A minibinder for peptide-methionine (S)-S-oxide reductase

A histidine, flanked by serine and valine, sits where the first helix of this 64-residue binder meets its target, peptide-methionine (S)-S-oxide reductase from Eumetazoa. All structures and outcomes here come from computer prediction, with nothing measured in an assay.

Target sequence: FWFPEAQFGCADGVIRTKVGYTGGKKEYPTYYSLGDHTETVQLAYDPKETTYRNLLSMFWANHDSTTCHKNQYMSAIFYHDEEQQREAEMTKEEHQKKVKKSIATKVLPAEKFYDAENYHQKYILRNTPNLLASLGLNNEELKNSHVAARLNGYLGGYSNLTKFNAEVSKLDLSEEQADMVRKLIAYR

Starting binder: MEGMSFAEFYAKAERILARRGLLEEAFEEIRRRAGKAYDHAGSEASNRRFRDVAIEVFEEFLRQ

Each step changes the template, meaning the best design so far. Changed residues belong to the binder, and the partners they touch belong to the target.

The first step combines K12→R, E24→S and A41→F. K12 lies against the target's K170, E24 hydrogen-bonds to N138 and E141, and A41 touches A44. Adding these changes should make binding no different, so the template stays. R12 bonds to the S169 backbone, S24 keeps both partners, and F41 spreads over the target's R16, K18 and Q42 to A44. Contacts lost by the binder's F6, D39 and H40 may cancel the gains.

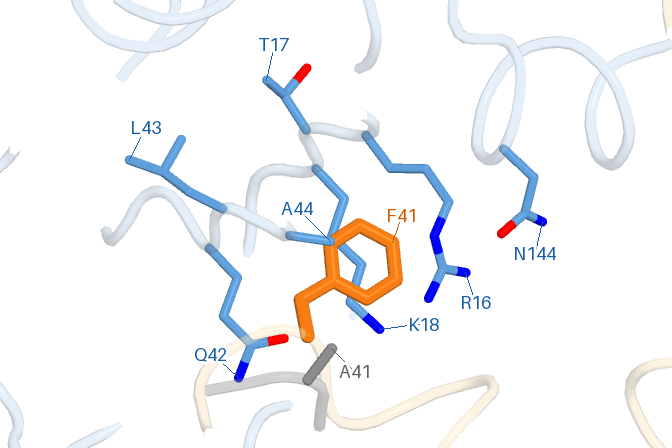
A41→F near the target's R16, K18 and Q42 to A44, with the old side chain gray, the new one orange and target residues blue. These views use one predicted model apiece and draw its polar contacts as dashes; the text goes by what most predictions agree on, which may be fewer bonds.

Next come S5→T, Y10→E and A11→S. S5 grazes the target's E49, Y10 rests on I15 and H146 and bonds to the N144 backbone, and A11 meets L171. Compared with the template, the set is predicted to reduce affinity and is dropped. The model cannot place this binder reliably, but polar replacements plausibly suit those largely nonpolar contacts poorly.

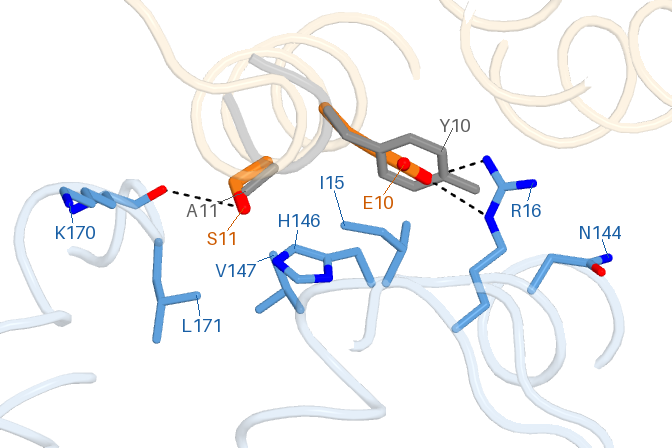
Y10→E and A11→S with the target's I15, N144, H146 and L171.

F6→I and E14→K both alter helix 1. F6 touches the target's I15 and D46, while E14 hydrogen-bonds to S145 and the H146 backbone and lies against V147. Owing to the pair, the modelled complex weakens greatly, and neither is kept. No dependable pose emerges. Lysine cannot accept hydrogen bonds as glutamate does, though losing the F6 ring may also matter.

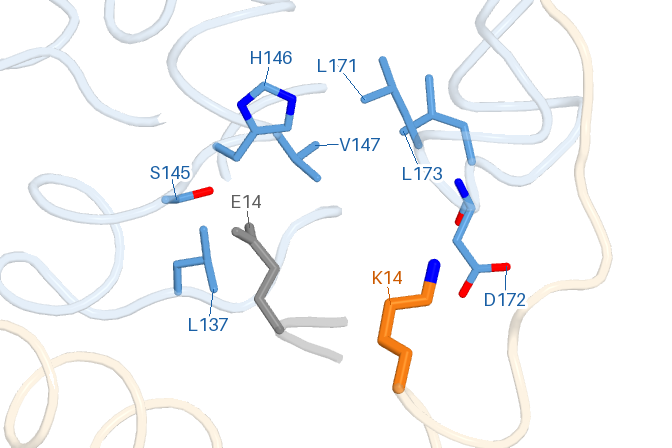
E14→K, laid onto the template's pose, beside the target's S145, H146 and V147.

E24→S returns, now with H40→D. In helix 2, E24 sits close to the target's similarly charged E141, and the loop residue H40 touches F113. Adding both should make binding tighter, and this becomes the template. S24 bonds to N138 and E141, while D40 only brushes Q42 and F113. Relief of charge repulsion is a possible reason, but E24→S brought no net gain with its earlier companions.

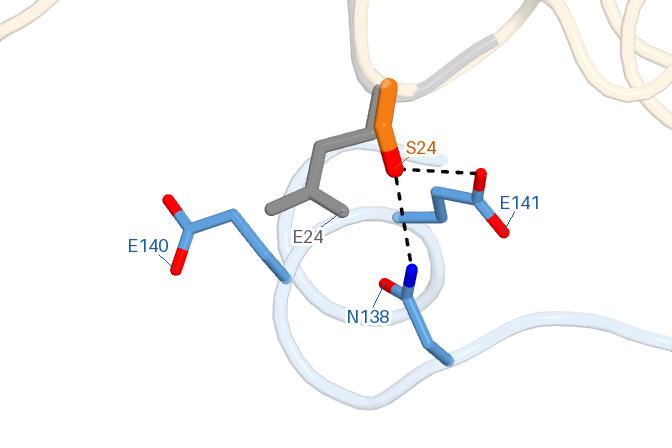
E24→S beside the target's N138 and E141.

E14→W and R51→W replace the glutamate bonded to the target's S145 and a helix 3 arginine that forms a salt bridge with D46. Against the template, they are predicted to reduce affinity sharply and are discarded. The binder's placement is uncertain, but neither tryptophan offers the charged group that made those bonds.

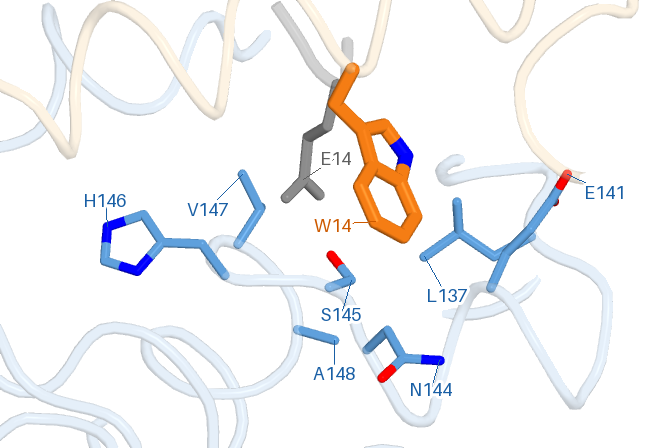
E14→W with the target's L137, E141 and N144 to A148.

The next step joins E14→L, R15→M and S43→N. Beside E14, R15 lies along the target's V147 and bonds to Q177 and the D172 backbone; the loop's S43 skims H80 and D81. With these changes the modelled complex weakens, so the template stands. L14 merely touches S145, and M15 meets L135, V147 and D172 without hydrogen bonds. N43 bonds to D81, which apparently cannot offset the losses in helix 1.

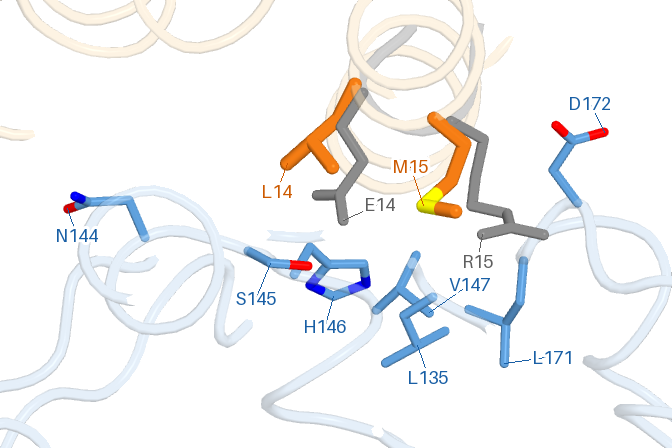
R15→M and E14→L with the target's L135, S145, V147 and D172.

E14→R comes with E44→I. E14 holds the target's S145 and H146, and E44, in helix 3, touches P47 near the like-charged E83. Adding the two should make binding much weaker, and they are left out. There is no trustworthy pose to inspect, though arginine, like lysine, would remove the hydrogen-bond acceptor at position 14.

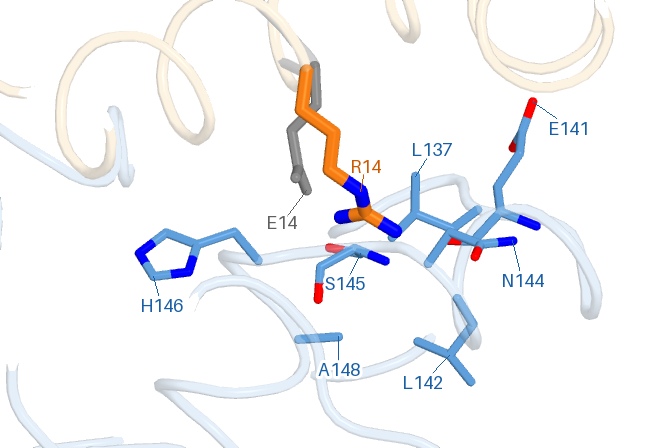
E14→R, laid onto the template's pose, near the target's E141, S145 and H146.

A41→P and N47→Q face a target strand, where A41 touches A44 and N47 bonds to the Y45 backbone. Relative to the template, they are predicted to enhance affinity, and both carry forward. The longer Q47 bonds to the backbones of L43 and Y45, P41 still touches A44, and the binder's D40 gains a bond to Q42. Glutamine's reach and proline's stiffening of the loop could each contribute.

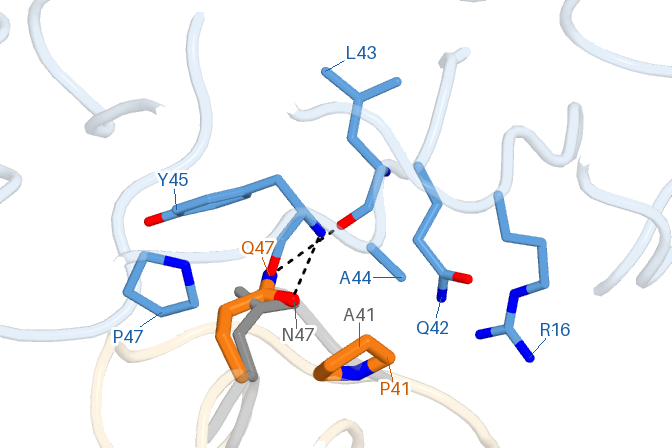
N47→Q and A41→P along the target's Q42 to Y45 and P47.

L23→I and F50→M alter a leucine against the target's E141 and a ring against I15 and A44. Owing to these changes, the computed complex weakens, and the template is retained. I23 still touches E141, but M50 loses I15 and hardly reaches A44, suggesting that methionine covers this hydrophobic patch less well. The binder's S24 also loses its bond to N138.

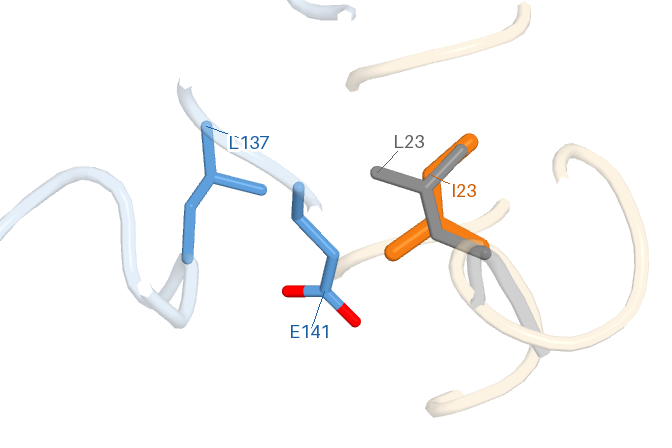
L23→I beside the target's L137 and E141.

A7→Y and A11→V enlarge two helix 1 alanines, one lightly touching the target's I15 and H146, the other meeting L171. Adding them should make binding far weaker, so both are set aside. Y7 bonds to K170 and V11 reaches H146 and V147, but the binder's E14 loses V147 and its K12 loses K170. The extra bulk may keep the helix from seating closely.

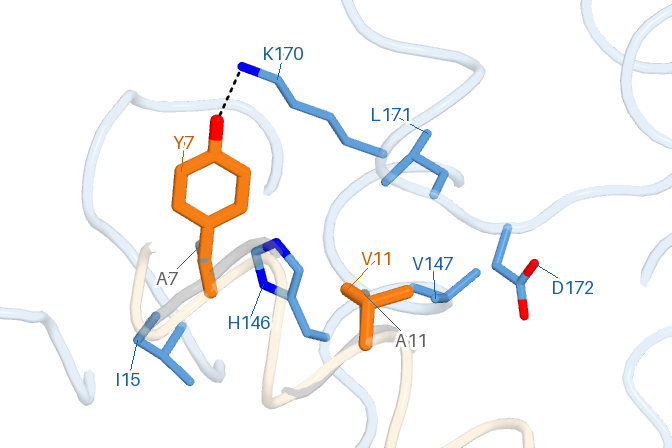
A11→V and A7→Y with the target's H146, V147, K170 and L171.

A7→E is paired with S43→H, whose serine skims the target's H80 and D81. Compared with the template, the pair is predicted to reduce affinity and is not kept. Yet E7 forms salt bridges with R150 and K170, and H43 bonds to D81. The contacts do not readily explain the result, although E7 does approach the target's negative E49.

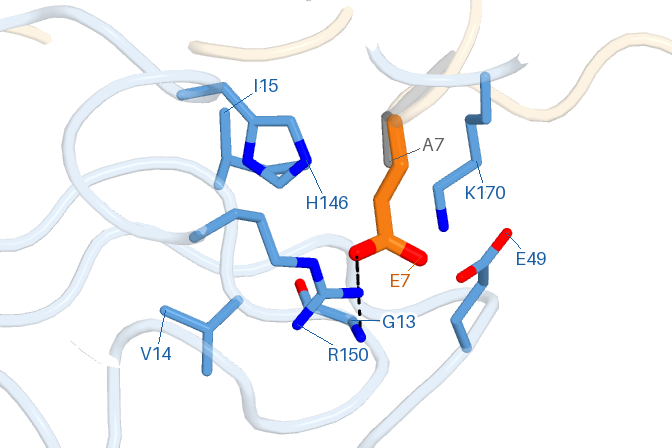
A7→E among the target's G13, I15, E49, H146, R150 and K170.

E14→W returns alongside R19→Y. E14 bonds to the target's S145 to V147, and R19 forms a salt bridge with D172. Owing to the two changes, the modelled complex weakens severely, leaving the template in place. W14 lies against L137, E141, N144 and S145 without hydrogen bonds, and Y19 finds no lasting partner. Broader contact seems a poor substitute for the lost polar bonds.

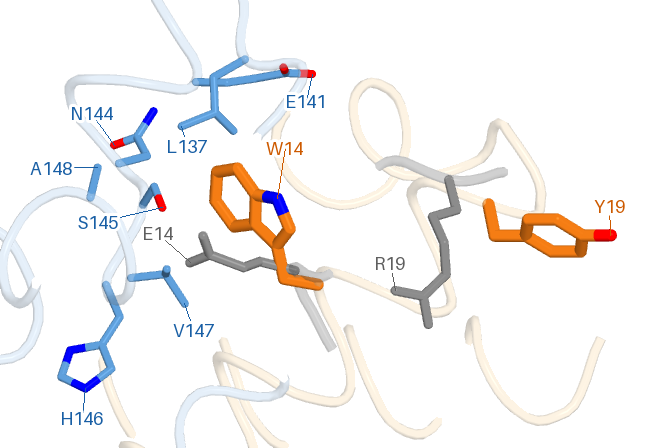
E14→W and R19→Y, with the target's L137, E141, N144 and S145 drawn.

F6→M, E14→I and F27→L replace that same glutamate and two rings, F6 against the target's I15 and D46, and F27 against E141 and N144. Adding all three should make binding much weaker, and none is adopted. M6 and L27 keep their partners, but I14 only touches S145, and the binder's R15 loses V147 and Q177. The missing carboxylate is again a likely cause.

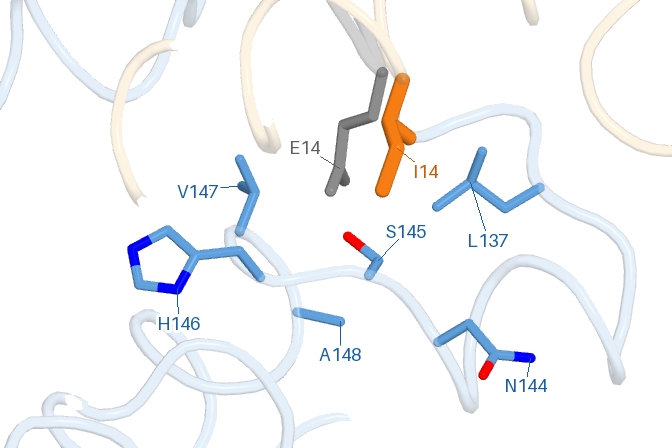
E14→I beside the target's S145, H146 and V147.

S5→T, Y38→W and S43→T all fall in loops. The serines graze the target's E49 and its H80 and D81, respectively, and Y38 bonds to N144 and, through its backbone, R16. Against the template, this set is predicted to enhance affinity, and it becomes the new template. W38 keeps the backbone bond and lies against N144, T43 settles onto H80 and D81, and T5 still only grazes E49. Closer packing may explain the gain.

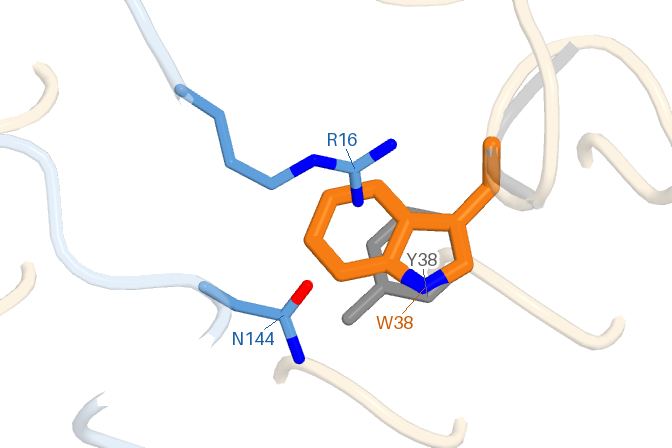
Y38→W with the target's R16 and N144.

Y10→H and R51→H replace the tyrosine spanning the target's I15, N144 and H146 and the arginine paired with D46. With both, the computed complex weakens greatly, and the template stays. H10 retains only H146, while H51 bonds to the Y45 backbone but loses the salt bridge. Histidine is probably too short for one or both roles.

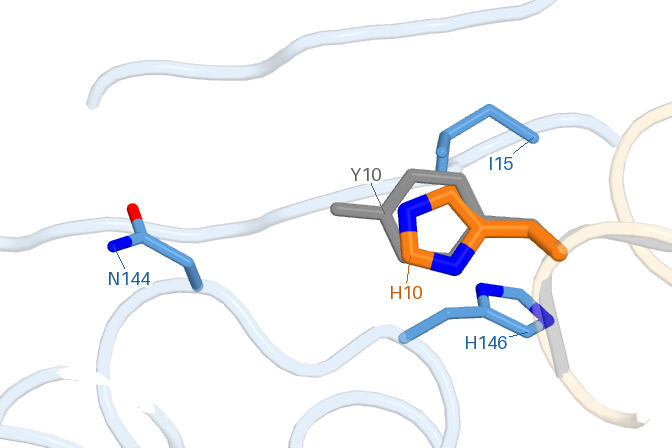
Y10→H with the target's I15, N144 and H146.

I16→A trims a helix 1 residue with no consistent target contact, and R48→L replaces a helix 3 arginine touching the target's P47. Adding them should make binding tighter, and both join the template. A16 also makes no regular contact, and L48 still meets P47. The contacts explain little, though leucine may suit proline's nonpolar ring better.

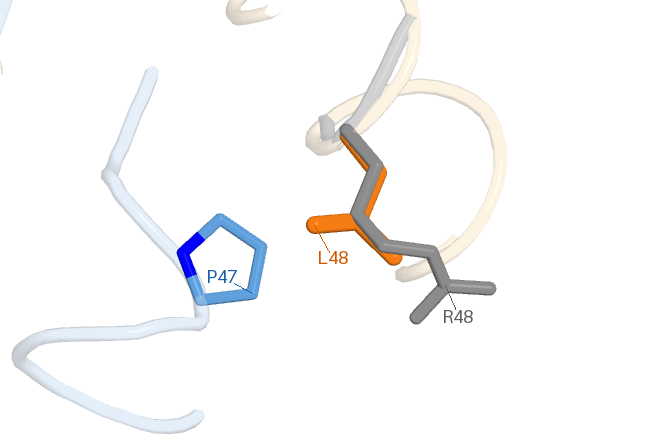
R48→L against the target's P47.

A7→V and K12→E alter residues touching the target's H146 and K170, respectively. Compared with the template, they are predicted to reduce affinity steeply and are dropped. V7 adds G13 and I15, but E12 scarcely reaches K170 despite its opposite charge, and the binder's A11 loses L171. Crowding at position 7 may again displace the helix.

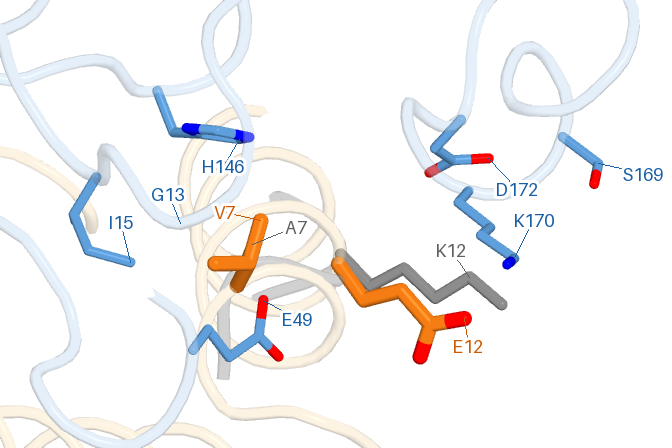
A7→V and K12→E with the target's G13, I15, H146 and K170.

The best design carries S5→T, I16→A, E24→S, Y38→W, H40→D, A41→P, S43→T, N47→Q and R48→L. It is predicted to bind far better than the start, with a confidently modelled interface.

Final binder: MEGMTFAEFYAKAERALARRGLLSEAFEEIRRRAGKAWDDPGTEASQLRFRDVAIEVFEEFLRQ

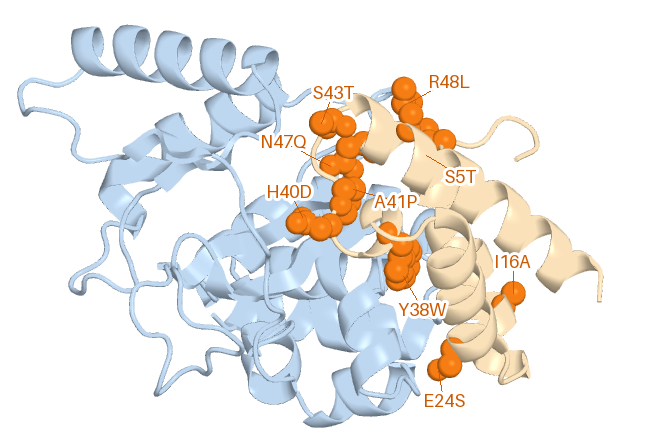
The whole final complex, with the target pale blue, the binder pale orange and side chains that differ from the start as orange spheres.

Changes always came in groups, so preferences at single positions are inferences. In helix 1, the predictions favor glutamate at 14 to bond with the target's S145 to V147; every design replacing it fares worse. They also favor aromatic F6 and Y10 against the target's I15, small alanines at 7 and 11, and arginines at 15 and 19 toward its D172.

Elsewhere, the predictions favor neutral serine at 24 beside the target's E141, and a loop with W38, D40, P41 and T43. In helix 3 they favor glutamine at 47 for the target's strand backbone, leucine at 48 for its P47, phenylalanine at 50 for its I15 and A44, and arginine at 51 for its D46. They argue against enlarging the helix 1 alanines or trading charged, bonding side chains for hydrophobic bulk, even where that adds contacts.